# Fitting a minibinder to an HTH crp-type domain-containing protein

The site on this target, an HTH crp-type domain-containing protein from Hyphomicrobiales, mixes hydrophobic and charged side chains across helices, strands and loops. A binder has to cover the greasy parts without burying a charge that lacks a partner. Every structure and every change in binding described here is computed, and none has been checked by experiment.

Target sequence: MVAQHDTVWRTRDDLGFVAVVLSGTVSLSLYLPDGRHQIVALQFPLSIIGAIAGGTGLEIVAEETTRICSFPRSHFENVLSRNREMELEFRDQIGVQLDEARNWLLTVGRKTARERVATYLDQLSRGARSIDVSEEHRGLRLPLSRGAMADFLGLTIETVSRRMADLKREGIVDFHDASFAQILSPARLASATGNHLLGEPAKFSRHQPADNQPLTSTPSESA

Starting binder, 94 residues: QEDRVDEAAKFLRKLFEFVEEALEDGDDIDPESFFVVPMGPGSFSNFSDFLEDAKRFRRRGDDDDDDDDFFFFESREDLEELFEEVREELRRRQ

Here is the predicted structure of the unmutated complex.
């Protein structure tokens, strides 16, 4: 049982500690003054939270039951100062997070609603998040509610639900509830992302141009 | 995928080596400043307050159903066990 609407903490307030996600999912969000918000990052197991001091006002929310390992920032920085190999590995992890943020910026800014939903599912299915798929348990565990998916993808809840239903109808995914899905055709899911083939043949782009989905049309139906 | 899990696991192992060295050298570090806590959906004002509350609550030895995963690092064996659990969990999901 999970209540997913509460803010856990904000990065600018917690510069003294660093945390590693051990299980579950944490989101990072930014808010506009009128209460609209955007999830700008998802943090999965082995992600480091709070390591970079920032004045951006990021809010950190546990999207599901999550376990973290916490330690003082001073100890973390001391380890890095004494261990060049760890410092390089940390820099690489920051680079990966930056690349992920850039990919999501591209996705929200230019992909169609279908491509955004497919990209989300494809990345979950390829990463460490493709958990429990084959063991008599149903599907890929989906860490975000439909509302949180909408907040992440810059879509309305209705649009997310419609695009999920489309993928199910086409036999690409299957699902019975909001927290689990099964990827029936990884190849077709990858094609639906628009990453490898720029989507379907050019006709797909003709019907749904990448920027025809309004990013500001109150997709935050969660309020 | 496997590369990201391996790199993250290697990072945690090196962090464990730091904790172990500090414990063996004695009093440079409080092992209870490294702890595992479940984060349920809940209202917290900030990360520091959350961590201080978690430390205070768990040090008193209260044991209810929601914190069976709550864990302080008191020894190298604790960290090794946690590391293997996380690695197996992530590998299993691949």

Each mutant is made from the template, the best binder so far, and is compared with it.

## 1. P38E and R93N

Pro38 lies in the binder's first strand and Arg93 in its third helix. The starting design has no reliably modelled position on the target, so neither has contacts to describe. Binding under P38E and R93N is predicted to improve, and this mutant becomes the template.

Glu38 rests against the target's Thr65 and Arg67, while Asn93 finds no lasting partner. Removing a proline plausibly favors a regular strand, and a carboxylate suits a neighboring arginine, but the two replacements are not separated here.

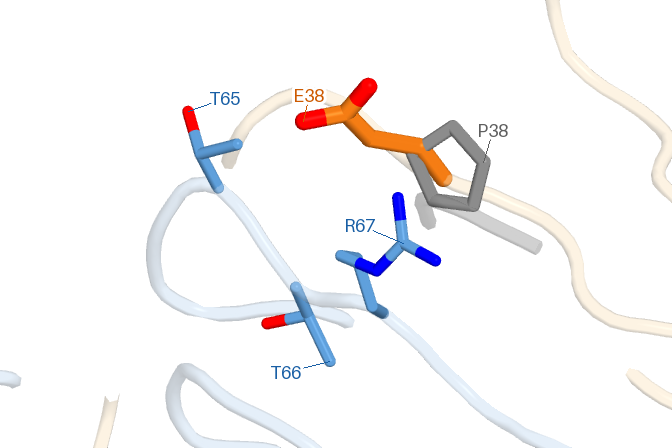
P38E beside target Thr65, Thr66 and Arg67, with the old side chain gray, the new one orange and the target's residues blue. The close-ups each come from a single predicted structure, whose polar contacts are dashed; the description keeps to bonds found in a majority of the models.

## 2. A8P and F11L

Both positions are in the binder's first helix. Ala8 grazes the target's Leu46, and Phe11 lies against its Ile48, Phe76, Met86, Glu89 and Phe90. Predicted affinity is about level, and the template stays.

Pro8 brushes target Leu46 and Gln93, and Leu11 keeps Ile48, Met86 and Phe90. The binder also shifts on the target, which may offset the smaller side chain and the strain of a helical proline.

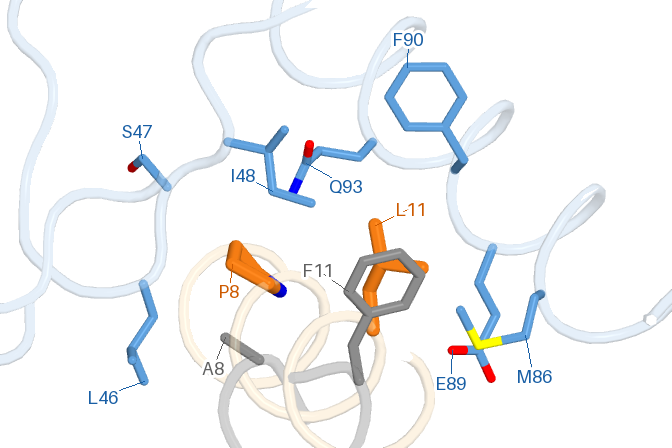
F11L and A8P near target Leu46, Ile48, Met86, Phe90 and Gln93.

## 3. F34Y and N93R

The binder's Phe34, in a loop, sits against the target's Phe71, Pro72 and His75; its Asn93 has no regular contact. The mutant is expected to keep about the same affinity and is not carried forward.

Tyr34 preserves the ring's contacts and adds a hydrogen bond to His75, while Arg93 only skims target Pro45. The extra bond brings no evident net benefit, perhaps because water serves the hydroxyl equally well.

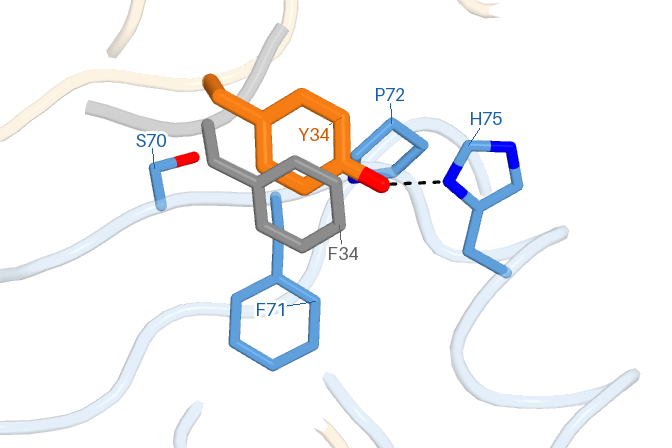
F34Y beside target Phe71, Pro72 and His75.

## 4. F11L and R56W

Binder Phe11 fills the patch around the target's Phe76, Met86 and Phe90, whereas Arg56, in the second helix, stays off the target. Binding under this pair is predicted to weaken, so the template stands.

Leu11 holds only target Ile48 and Met86, and Trp56 contacts nothing consistently. Poorer filling of the patch is a reasonable explanation, but leucine was tolerated alongside A8P, so its cost may depend on the pose, or the tryptophan may contribute.

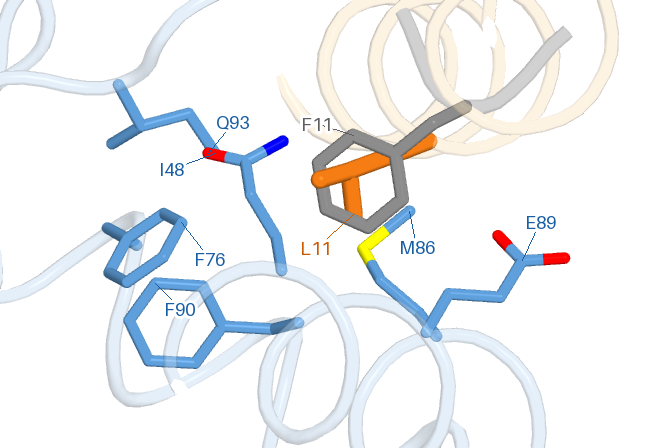
F11L among target Ile48, Phe76, Met86 and Phe90.

## 5. F44S and N93H

Phe44, in the binder's second strand, makes only glancing contact with the target's Ile60 and Val61, and binder Asn93 is unengaged. The prediction is a gain in affinity, making this the new template.

Ser44 hydrogen-bonds to target Glu59 and lies against Val61, while His93 settles on Leu46. A small hydroxyl seems better matched to the acidic neighbor than an underused ring, and histidine covers some hydrophobic surface. Either could account for the gain.

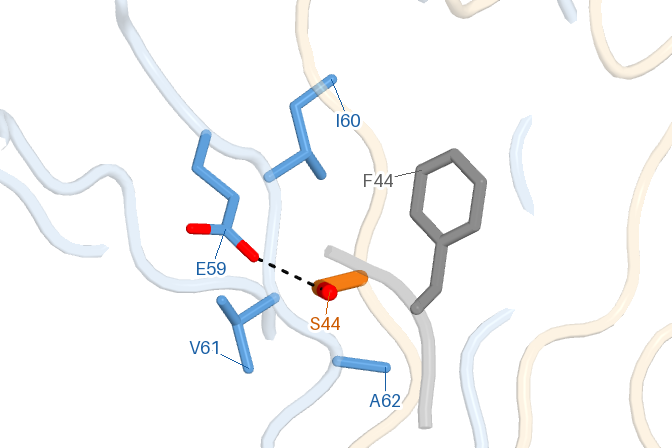
F44S beside target Glu59, Ile60 and Val61.

## 6. L12I and D63T

Leu12, in the binder's first helix, contacts the target's Val20, Leu46 and Ile48. Binder Asp63 is in an acidic loop with no persistent contact. The mutant gains greatly in predicted affinity and takes over as template.

Ile12 keeps Val20 and Leu46 but leaves Ile48, and Thr63 remains unengaged. Elsewhere, binder Arg4 forms a salt bridge with target Asp99, and binder Phe11 gives up Ile48 and Leu80 while gaining Glu89. The helix seems to reseat, although the local contacts explain little of so large a gain.

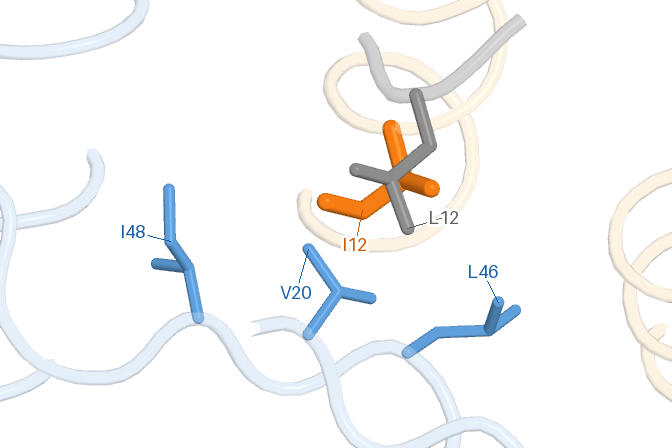
L12I against target Val20, Leu46 and Ile48.

## 7. D25K and V86A

The binder's Asp25, in the first helix, has no stable target contact, and its Val86, in the third, just reaches target Leu22. Modelled binding is severely impaired, and the template is retained.

Lys25 is also unengaged, and Ala86 actually packs against Leu22. However, binder Arg4 loses target Asp99 and binder Lys14 loses its packing on target Glu89. The damage looks indirect, possibly through altered packing between the binder's helices.

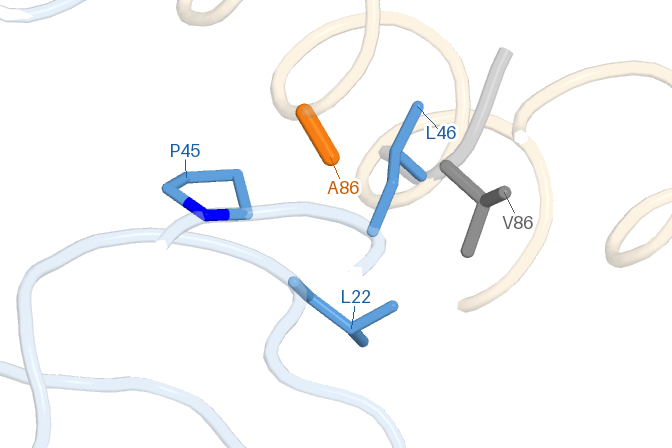
V86A near target Leu22, Pro45 and Leu46, with the old binder laid onto the new pose.

## 8. E7G and L82Y

Binder Glu7, in the first helix, grazes the target's Gln93, and Leu82, in the third, rests on its Cys69. A large loss of affinity is predicted, and both replacements are dropped.

Gly7 hardly meets the target, and Tyr82 lies on Leu22 instead of Cys69. Binder Arg4 switches from target Asp99 to Glu100. Glycine may loosen its helix, or tyrosine may be too bulky for the leucine's place.

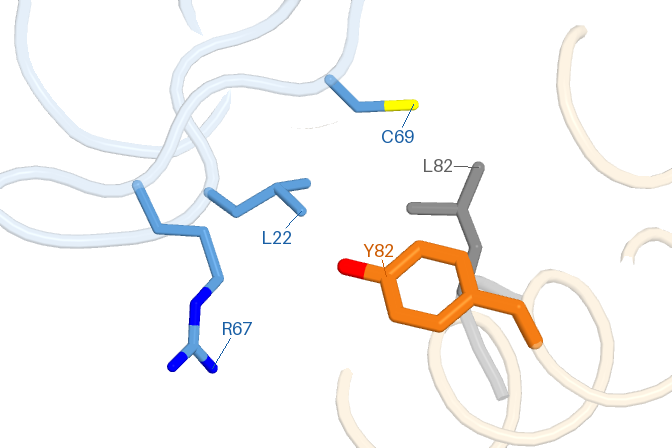
L82Y near target Leu22, Arg67 and Cys69.

## 9. F34V and L51Y

In this template, binder Phe34 leans on the target's Phe71, and Leu51, in the second helix, brushes its Gly16 and Phe17. The mutant is computed to lose much of its affinity and is set aside.

Val34 still reaches Phe71 and Tyr51 packs on Phe17, but the first helix loses contacts with target Asp99, Gln93 and Glu89. Valine may be too small to support the loop, though the tyrosine could share the blame.

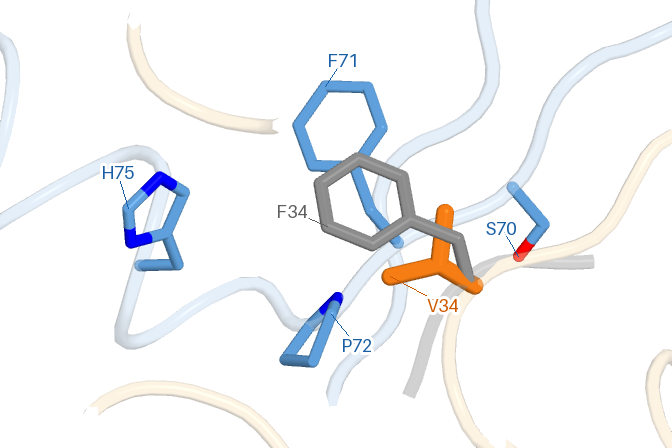
F34V beside target Phe71, Pro72 and His75.

## 10. V5R and F34V

Val5, early in the binder's first helix, has no steady partner, while Phe34 contacts target Phe71. Binding under these replacements is predicted to be far weaker, leaving the template unchanged.

Arg5 skims the target's Pro45, Leu46 and Ala128, none of which can pair with its charge, and Val34 stays on Phe71. Binder Glu7 comes close to target Glu89, a likely repulsion. A second loss with F34V raises suspicion of the valine.

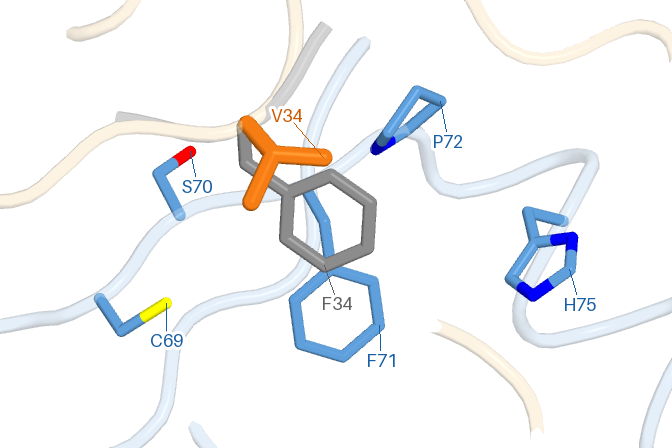
F34V with target Cys69, Ser70, Phe71, Pro72 and His75.

## 11. D27L and V37A

The binder's loop residue Asp27 is unengaged. Its first-strand Val37 both packs on target Ile68 and pairs with it through the backbone. Predicted affinity falls, and the template stays.

Leu27 only grazes target Arg82. Ala37 keeps the backbone hydrogen bond but loses the side-chain packing, which suggests that strand pairing benefits from hydrophobic cover.

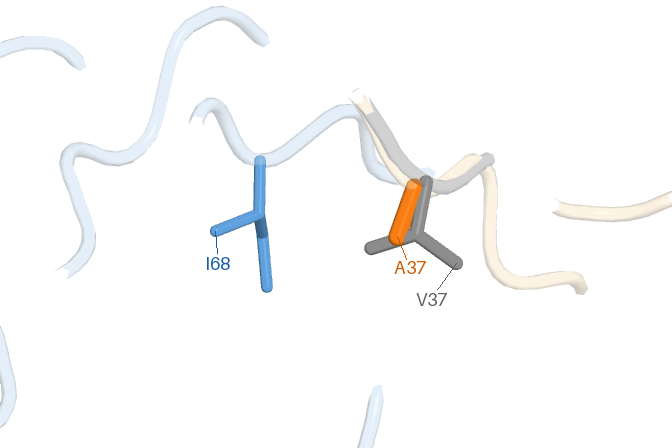
V37A opposite target Ile68.

## 12. M39Y and S43A

Met39, in the binder's first strand, packs on target Ala62 and bonds to the backbone of Thr66. Ser43, in the second, bonds to the backbone of Ala62. The mutant loses heavily in predicted affinity and is not kept.

Those backbone bonds survive, and Tyr39 adds contact with target Ile68. But binder Glu38 loses its salt bridge to target Arg67, and binder Phe47 its backbone bond to Leu58. The broader ring may distort the strand pairing, though the lost serine hydroxyl could also matter.

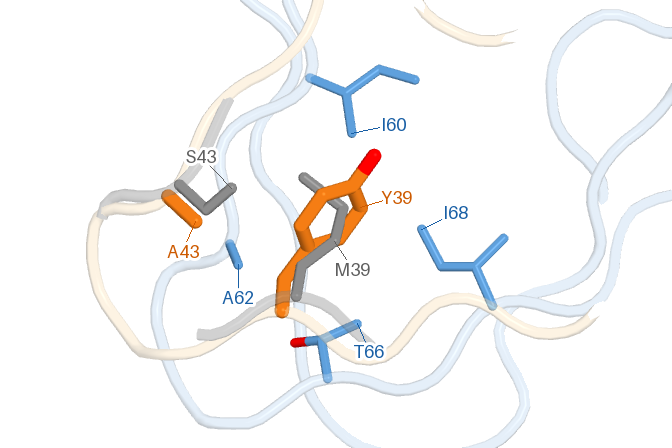
M39Y and S43A near target Ile60, Ala62, Thr66 and Ile68.

## 13. L15A and D30N

Binder Leu15, in the first helix, packs against the target's Phe76 and Met86, and the loop backbone at Asp30 hydrogen-bonds to its His75. Computed binding is greatly impaired, so the template holds.

Ala15 only brushes target Val79 and Met86, probably leaving a hydrophobic gap. Asn30 has no lasting contact, and binder Ser33 loses its bond to His75 too. Either disruption could be costly.

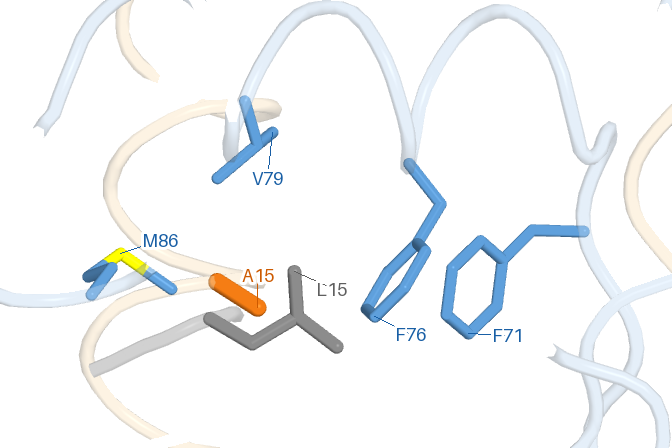
L15A among target Phe71, Phe76, Val79 and Met86.

## 14. G42Y and S45F

In the binder's second strand, Gly42 and Ser45 make backbone hydrogen bonds to target Ala62 and Ile60, respectively. The modelled result is a steep drop in affinity, and neither replacement is adopted.

Both bonds persist, and Phe45 adds packing on target Ile60 and Ile68. Yet binder Leu15 loses target Met86, and binder Phe16 loses Val20. Bulk here may displace the helix, or the adjacent turn may need glycine's flexibility.

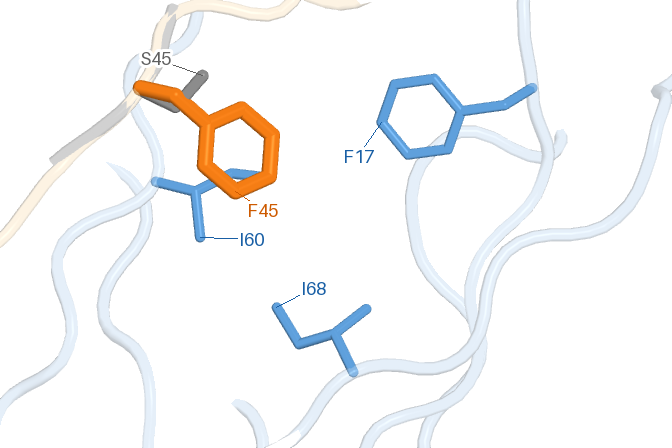
S45F near target Phe17, Ile60 and Ile68.

## 15. F11W and E38M

Binder Phe11 contacts the target's Phe76, Met86, Glu89, Phe90 and Gln93, while binder Glu38 forms a salt bridge with its Arg67. The mutant is expected to lose a great deal of affinity, and the template is unchanged.

Trp11 hydrogen-bonds to the backbone of Met86 and reaches Ile48, but leaves Gln93. Met38 still packs on target Thr65 and Arg67 but cannot pair with the charge. The missing salt bridge and an oversized ring are both plausible causes.

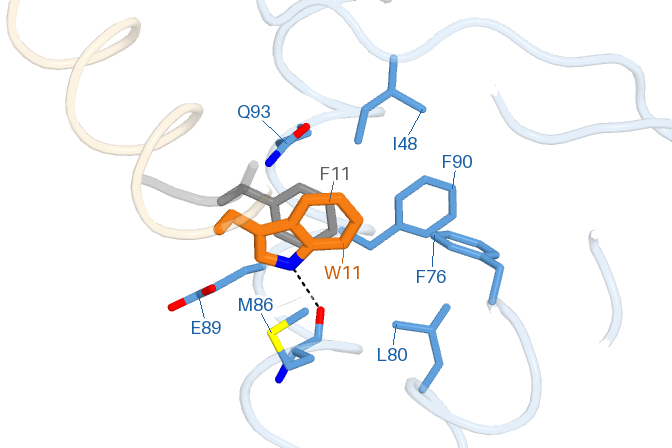
F11W among target Ile48, Phe76, Met86, Glu89, Phe90 and Gln93.

## 16. F34V and S45I

Binder Phe34 rests on target Phe71, and Ser45 pairs with the backbone of target Ile60. Binding is predicted to be much poorer, and the mutant is discarded.

Val34 and Ile45 preserve those contacts, while binder Arg4 loses target Asp99 and the third helix loses packing on Leu22 and Pro45. The local contacts do not explain this, but every F34V mutant fares badly whatever its partner, which argues for a ring here.

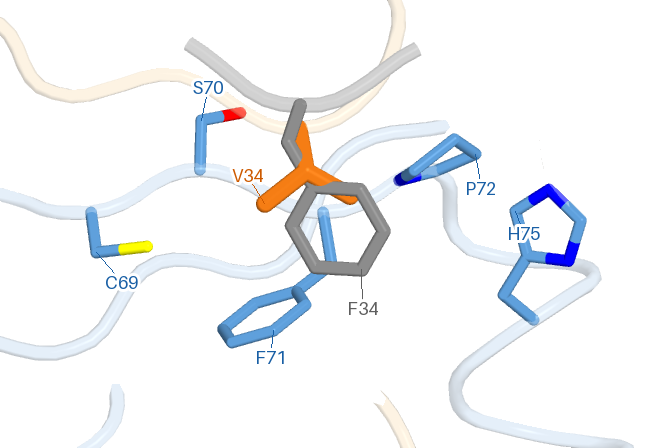
F34V near target Ser70, Phe71, Pro72 and His75.

## What this target wants

The best design is mutant 6, which differs from the start by L12I, P38E, F44S, D63T and R93H. Its interface is confidently modelled, and its predicted binding is far better than the starting design's.

Final binder: QEDRVDEAAKFIRKLFEFVEEALEDGDDIDPESFFVVEMGPGSSSNFSDFLEDAKRFRRRGDTDDDDDDFFFFESREDLEELFEEVREELRRHQ

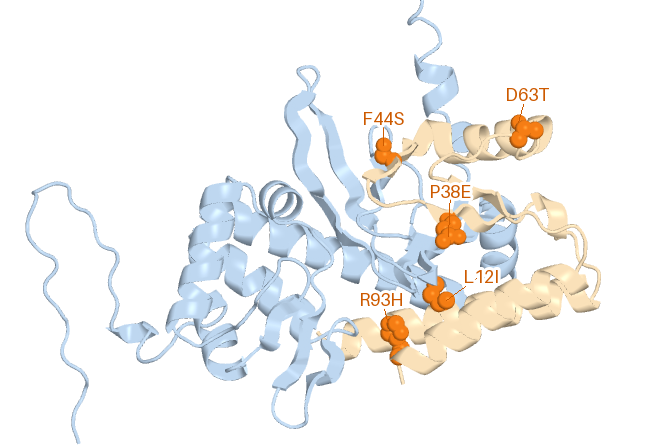
The whole final complex, with the target pale blue, the binder pale orange and side chains that differ from the start shown as orange spheres.

The predictions favor a hydrophobic first helix, with Phe11, Leu15 and Phe18 covering the target's surface around Phe76, Val79 and Met86, and Ile12 and Phe16 meeting its Val20. Positive charges flank this face: binder Arg4 pairs with target Asp99, and binder Lys14 with target Glu85 and Glu89. The Arg4 bridge disappears in most mutants that fall short of the final design, and may signal a well-seated helix.

They also favor backbone pairing of the binder's strands with the target's Ser70, Ile68, Thr66, Ala62 and Ile60. On the binder, this goes with a ring at 34, valine at 37, an acid at 38 facing target Arg67, glycine at 42 and small polar residues at 43 to 45. Binder Phe47 and Phe50 cover target Phe17 and Ile60, while binder Leu82 rests on Cys69 and His93 on Leu46.

Since replacements come in pairs, individual preferences remain inferences. The predictions argue against shrinking binder positions 15, 34 and 37, adding bulk at 39, 42, 45 or 82, and trading the charge pair at 38 for packing alone. A new local contact seems worth little if the rest of the interface moves to accommodate it.